# Reading a nanobody interface, mutation by mutation

Let's begin with a leucine, set in a helix of an Asp23/Gls24 family envelope stress response protein. It offered a binder both a greasy side chain and a backbone available for hydrogen bonding. Elsewhere in this site on our target, valines and acidic residues ran along a strand.

Here was the target: MIERTSDPGLIAQTVALHLAGLAGVARLTAGAGAEAATYYAGGKTLGVVVRQDLVRLHIVVLELPLVGVAERVRETVQRALRALGAERPVEVVVEDVELDQLPLSLPPRIEPHIEPIITRTI

And the starting nanobody: QVQLQESGGGLVQAGGSLRLSCAGSGRTSSISIMAWFRQAPGKEREFVSSILFSNDNTVYRDSVKGRFTIARDNAANAVYLQMNSLKPEDTAVYYCAADDYSTNEVYWGQGTQVTVSS

Predicted complex (target, then binder):
Amino acid sequence: MIERTSDPGLIAQTVALHLAGLAGVARLTAGAGAEAATYYAGGKTLGVVVRQDLVRLHIVVLELPLVGVAERVRETVQRALRALGAERPVEVVVEDVELDQLPLSLPPRIEPHIEPIITRTI
Amino acid sequence: QVQLQESGGGLVQAGGSLRLSCAGSGRTSSISIMAWFRQAPGKEREFVSSILFSNDNTVYRDSVKGRFTIARDNAANAVYLQMNSLKPEDTAVYYCAADDYSTNEVYWGQGTQVTVSS
């Protein structure tokens, strides 16, 4: 069996590349707390944490619902890790949102919750 | 299965203040974000402010920064928008939105009118 365990820097850079331009994702981010990153000779990849037991993504999201974007990210990263022979659990952390580019039409009312009206036959 | 009800809108003179509330009812335990949007007559709906529940990070549209403050009250299951130094261009219907990670759905309130007179 050929071992395709990749060094964390290669994993982080590959994951970041696959997330570039993914719908609903603005960017990877270091987050507000301890810097989320993978460090290697010659640089770092923000927003990707590579451990032996998981890979975690820290993202800024462009659209609602947030879980839909997070699932898209997880699936994309899982495929990239399988191709590298580096498969492990994937976590996605939404650190921030940028919602000023949401679709601007008002959605249909989903159910009035404040004014039940007596139903009348017409 | 989340119902949202806005309140606190009304008529106010320029330079005045209003506080909007958005109360959630129903299955609110999985709300991940609440946000305010507004729509003026003849214009597209636009983002105003949001608060992300996981870390309390807040975001504001540039034109309201320093004038508007979003906050949540976990005990009341509510989000507030404090609007200070109101201007006529803030006149709009303000909508509350919530995202529920358990249903992968976005819920909207019915809106509250804010009118700022010169």

Numbers run sequentially along each chain, without an antibody scheme. Every structure and outcome here was computed, and none came from a binding measurement.

Our leucine was target L66. The binder's CDR3 covered it and its neighbours, CDR1 reached between it and target V97, and CDR2 met target V94 to D96. Each round mutated the best design so far, which I'll call the baseline.

## Round 1: N57->K and N104->G

With N57->K in CDR2 and N104->G in CDR3, the design ranked higher. Binder N57 had hydrogen-bonded to target D96, and the positively charged lysine made a salt bridge there. Binder N104 had rested on target P65 and V67 and bonded to the G68 backbone, whereas glycine only grazed P65 and V67. The pose shifted. We can't divide the credit, but both mutations entered the baseline.

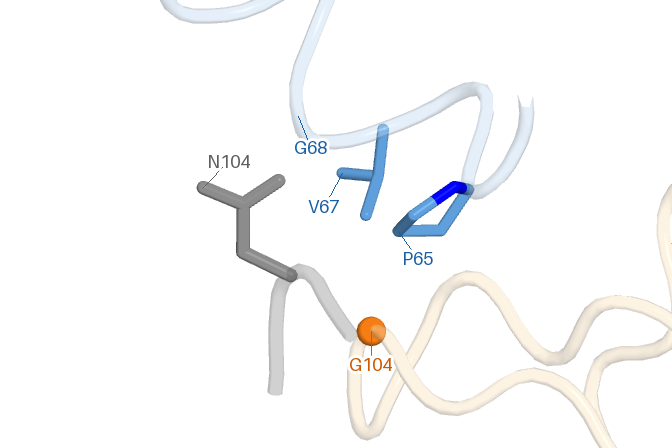
N104->G beside target P65, V67 and G68, with the old side chain gray, the new one orange and target residues blue. Only one of the repeated predictions is pictured each time, with dashes for its possible hydrogen bonds; the description keeps to bonds found in a majority of the models.

## Round 2: K57->E and D99->G

Pairing K57->E with D99->G in CDR3 sent computed binding far down. Binder D99 had lain against target L64, P65 and L66, hydrogen-bonding to the L66 backbone. Glycine removed that side chain, while glutamate reversed the charge facing target D96. Either could have hurt, and no reliable pose emerged.

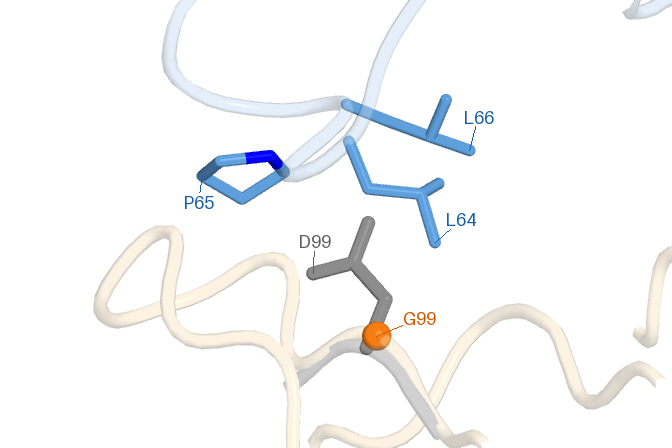
D99->G near target L64, P65 and L66, with the variant laid onto the earlier pose.

## Round 3: E105->P

The CDR3 mutation E105->P ranked far lower. Neither residue touched the target consistently, so contacts don't explain this. The pose moved, and proline's rigid backbone may have reshaped the loop.

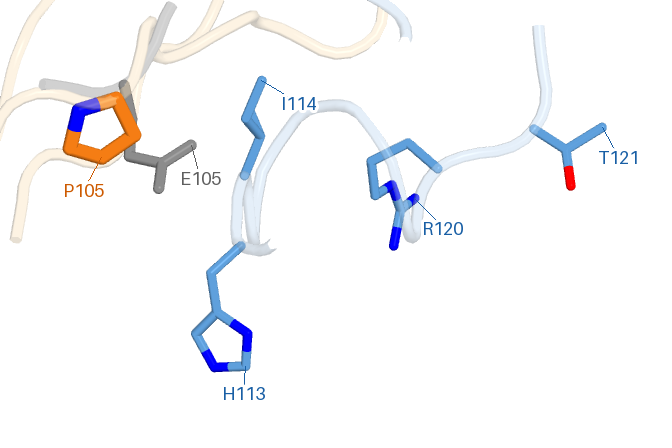
E105->P, shown with target H113, I114, R120 and T121.

## Round 4: V106->W

Next door, V106->W brought computed binding sharply down. The valine had nestled against target L64 and P65; with tryptophan, the binder could not be placed with confidence. Perhaps the large ring had no room.

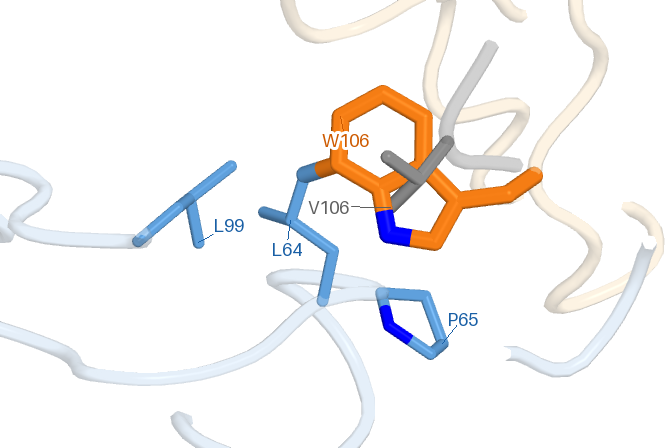
V106->W with target L64, P65 and L99.

## Round 5: L52->K and G104->S

Together, L52->K in CDR2 and G104->S in CDR3 ranked far lower, leaving the pose uncertain. Binder L52 had leaned on target V94 and D96, while G104 only brushed target P65 and V67. Putting a charge into a partly greasy contact seems a plausible cause, but the serine was never tested separately.

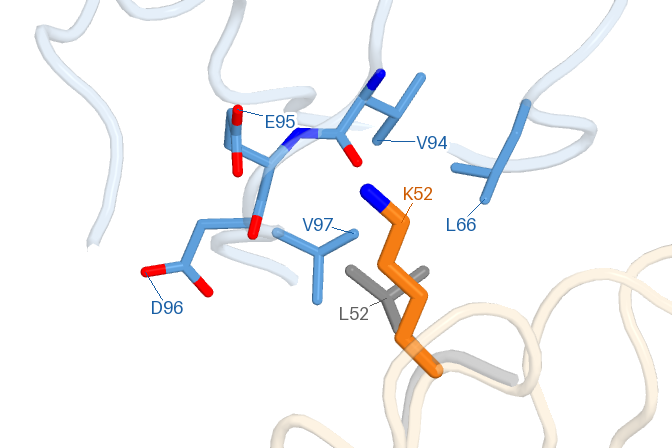
L52->K near target L66 and V94 to V97, with the variant laid onto the earlier pose.

## Round 6: V59->I

Computed binding went far down with V59->I in CDR2. Valine had skimmed target D96 and V97. Isoleucine settled against V97, but the pose shifted and binder L52 lost target V94. Extra branched bulk may have nudged CDR2 out of place.

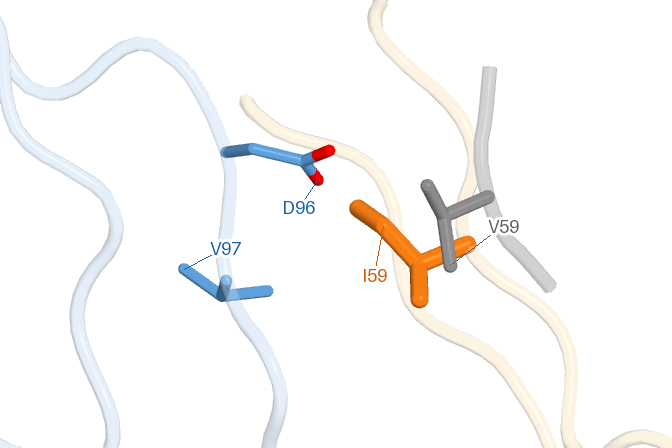
V59->I beside target D96 and V97.

## Round 7: D99->A

On its own, D99->A ranked far below the baseline, and gave no dependable pose. Alanine lacks the carboxylate that presumably held the target's L66 backbone, and offers less surface to L64 and P65. That suggested binder D99 was an anchor.

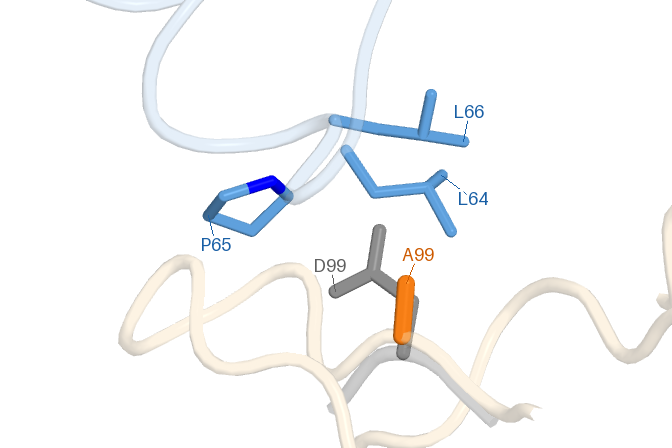
D99->A near target L64, P65 and L66, with the variant laid onto the earlier pose.

## Round 8: I33->V and N55->L

The combination of I33->V in CDR1 and N55->L in CDR2 ranked lower. In a shifted pose, binder residue 33 kept target L66 but traded V97 for L64. Binder L55 lay against target E95 without the backbone hydrogen bond asparagine had made, and binder L52 lost target D96. Either the smaller side chain or the missing bond might have mattered. The baseline was still the round 1 design.

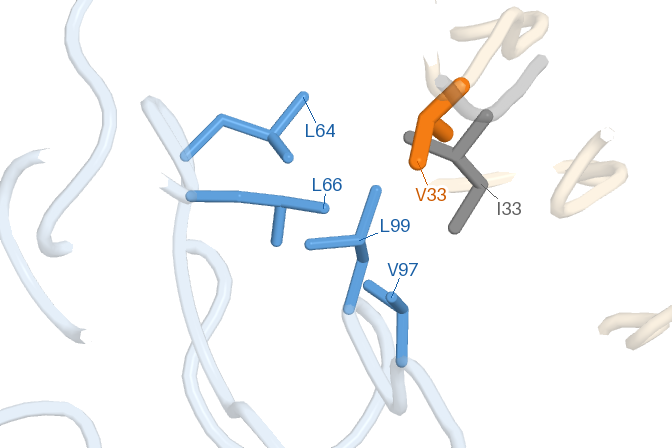
I33->V among target L64, L66, V97 and L99.

## Round 9: V59->E

With V59->E, computed binding went up, and the mutation joined the baseline. Where valine had hardly reached target D96 and V97, glutamate pressed against D96, and binder L52 exchanged target D96 for E95. Notice that this brought like charges together. The rearranged packing may have outweighed the repulsion, though the contacts don't fully explain the gain.

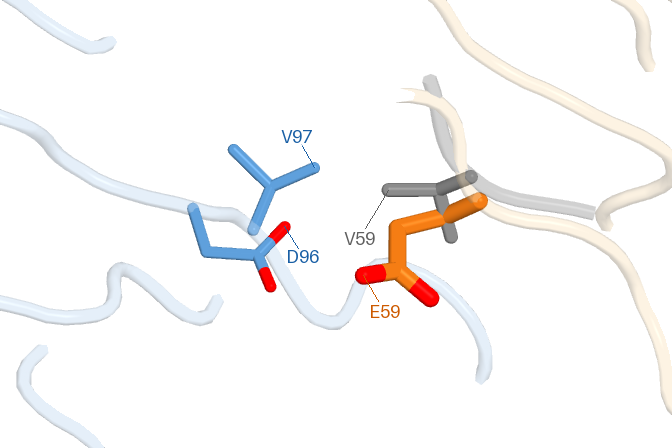
V59->E beside target D96 and V97.

## Round 10: S50->D

Also in CDR2, S50->D ranked far lower. Serine had lightly touched target V97; aspartate found no lasting partner, and the binder took a different pose. A charge may have been costly to bury beside that valine.

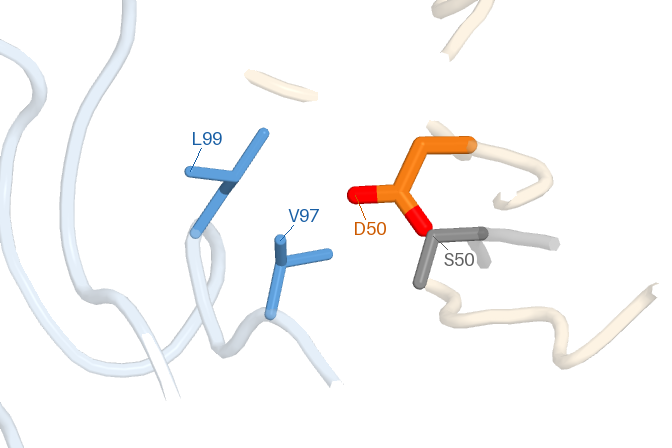
S50->D with target V97 and L99.

## Round 11: I33->L and D99->F

I33->L plus D99->F drove computed binding steeply down. Binder I33 had bridged target L66 and V97, and binder D99 had bonded to the L66 backbone, but the variant had no trustworthy pose. Phenylalanine's side chain cannot make that bond, so I suspect it, without clearing the leucine.

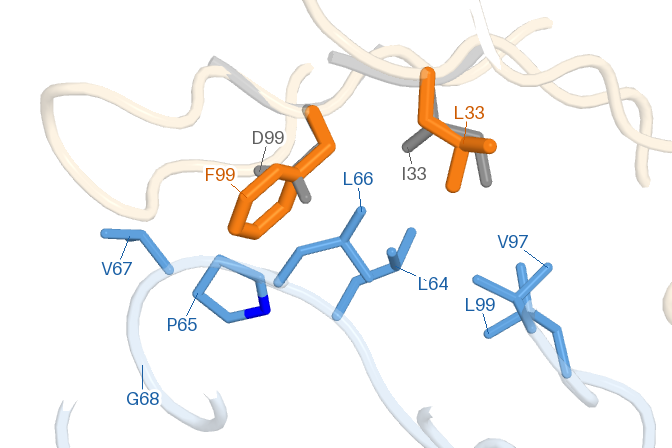
D99->F and I33->L near target L64 to G68, V97 and L99, with the variant laid onto the earlier pose.

## Round 12: E59->V and D99->E

The reversion E59->V, together with D99->E, left the ranking about level, so the baseline stood. Binder V59 gave up glutamate's closer contact with target D96. Binder E99 lost target L64 but kept P65 and L66, bonding to the backbones of L66 and V67. As the pose shifted, binder I33 gained target L64, and binder L52 swapped target E95 for D96 and V97. Keeping a carboxylate apparently preserved the anchor, and may even have offset the reversion.

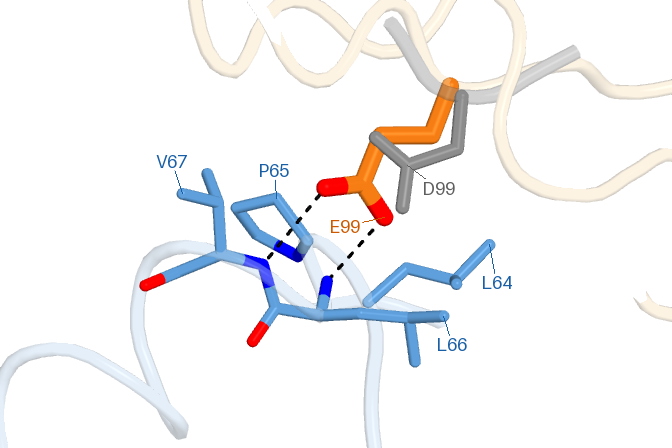
D99->E with target L64, P65, L66 and V67.

## Round 13: D99->T

D99->T ranked far lower. The binder adopted another pose, in which threonine merely grazed target L17 and the aspartate's contacts with target L64, P65 and L66 were gone. A small hydroxyl seemed a poor substitute for a carboxylate.

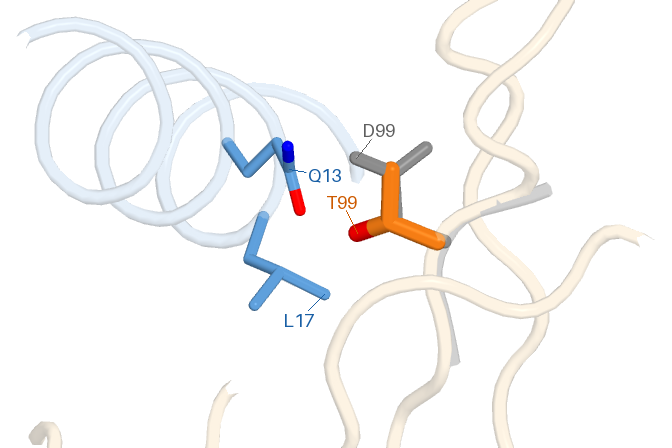
D99->T near target Q13 and L17, with the old binder laid onto the new pose.

## Round 14: L52->R

After L52->R, computed binding went down a long way. Leucine had rested on target V94 and E95; arginine bonded to the E95 backbone and formed a salt bridge with D96. But the pose shifted, binder N55 lost its own bond to target E95, and binder E59 left target D96. The new polar contacts probably displaced more than they supplied.

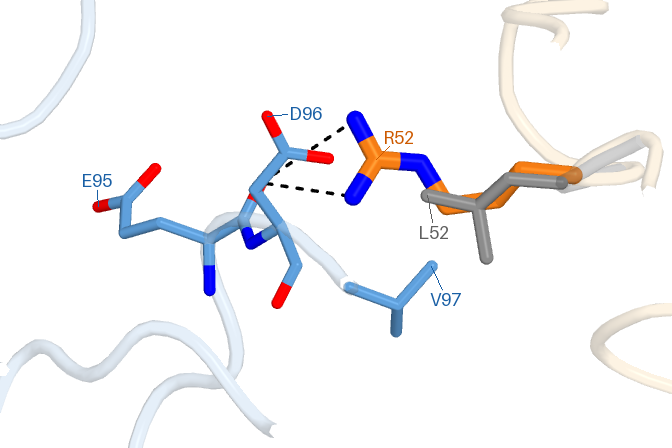
L52->R near target E95, D96 and V97, with the old binder laid onto the new pose.

## Round 15: I33->F

In CDR1, I33->F ranked higher and was carried forward. Phenylalanine kept isoleucine's contacts with target L66 and V97 and added L64 and L99. With a shift in pose, binder F37 reached target L99 and binder Y101 reached target L66, although binder E59 neared the acidic target E98. The ring likely filled this hydrophobic patch more completely.

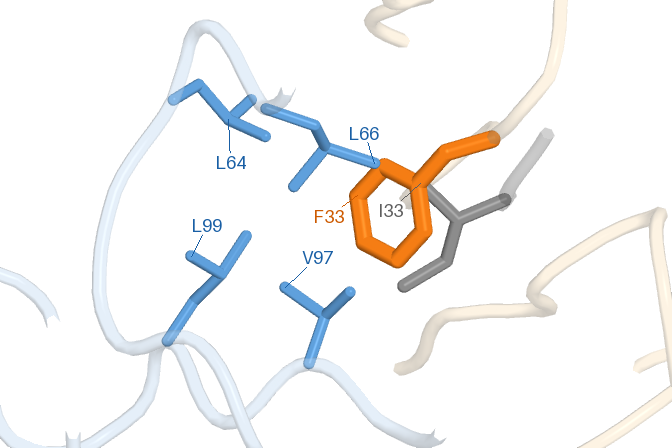
I33->F among target L64, L66, V97 and L99.

## Round 16: G104->R

In CDR3, G104->R took computed binding down, and the glycine stayed. Arginine lay against target V67, which glycine had only brushed, but the pose moved and binder Y101 lost target L66 and V67. The long side chain may have crowded out the tyrosine.

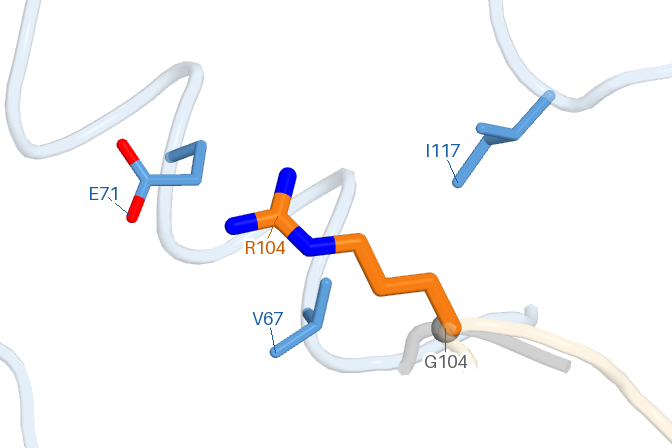
G104->R near target V67, E71 and I117, with the old binder laid onto the new pose.

## The design with I33->F, N57->K, V59->E and N104->G

The best design came from round 15. It ranked far higher than the start, and its interface was predicted with confidence.

Its sequence was: QVQLQESGGGLVQAGGSLRLSCAGSGRTSSISFMAWFRQAPGKEREFVSSILFSNDKTEYRDSVKGRFTIARDNAANAVYLQMNSLKPEDTAVYYCAADDYSTGEVYWGQGTQVTVSS

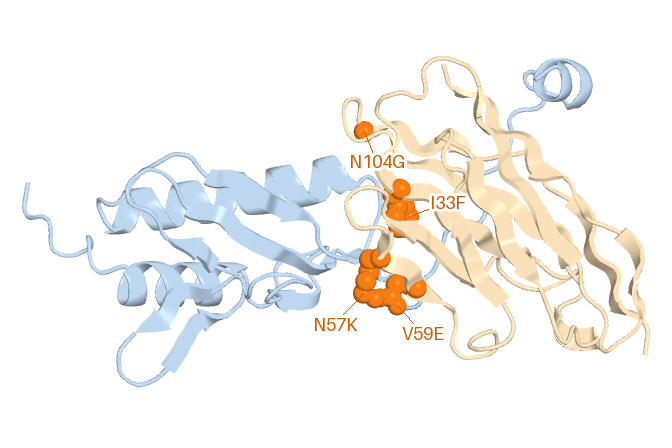
The whole final complex, with the target pale blue, the binder pale orange and side chains that differ from the start as orange spheres.

So what did this target want? The predictions favored an aromatic ring at binder position 33, spanning target L64, L66, V97 and L99, and a carboxylate at binder position 99 for the L66 backbone. Binder Y101 and a compact V106 covered target L64 to V67, with glycine preferred over arginine at binder position 104.

Along target V94 to D96, the favored binder carried a hydrophobic L52, a hydrogen-bonding N55, a positive K57 and, less intuitively, E59. Its framework took part too: F37 and F47 met target L99, and R61 paired with target D100.

The predictions argued against removing the acid at binder position 99, placing charge at 50 or positive charge at 52, and using isoleucine at 59, proline at 105 or tryptophan at 106. They favored new contacts that left the neighbouring residues engaged.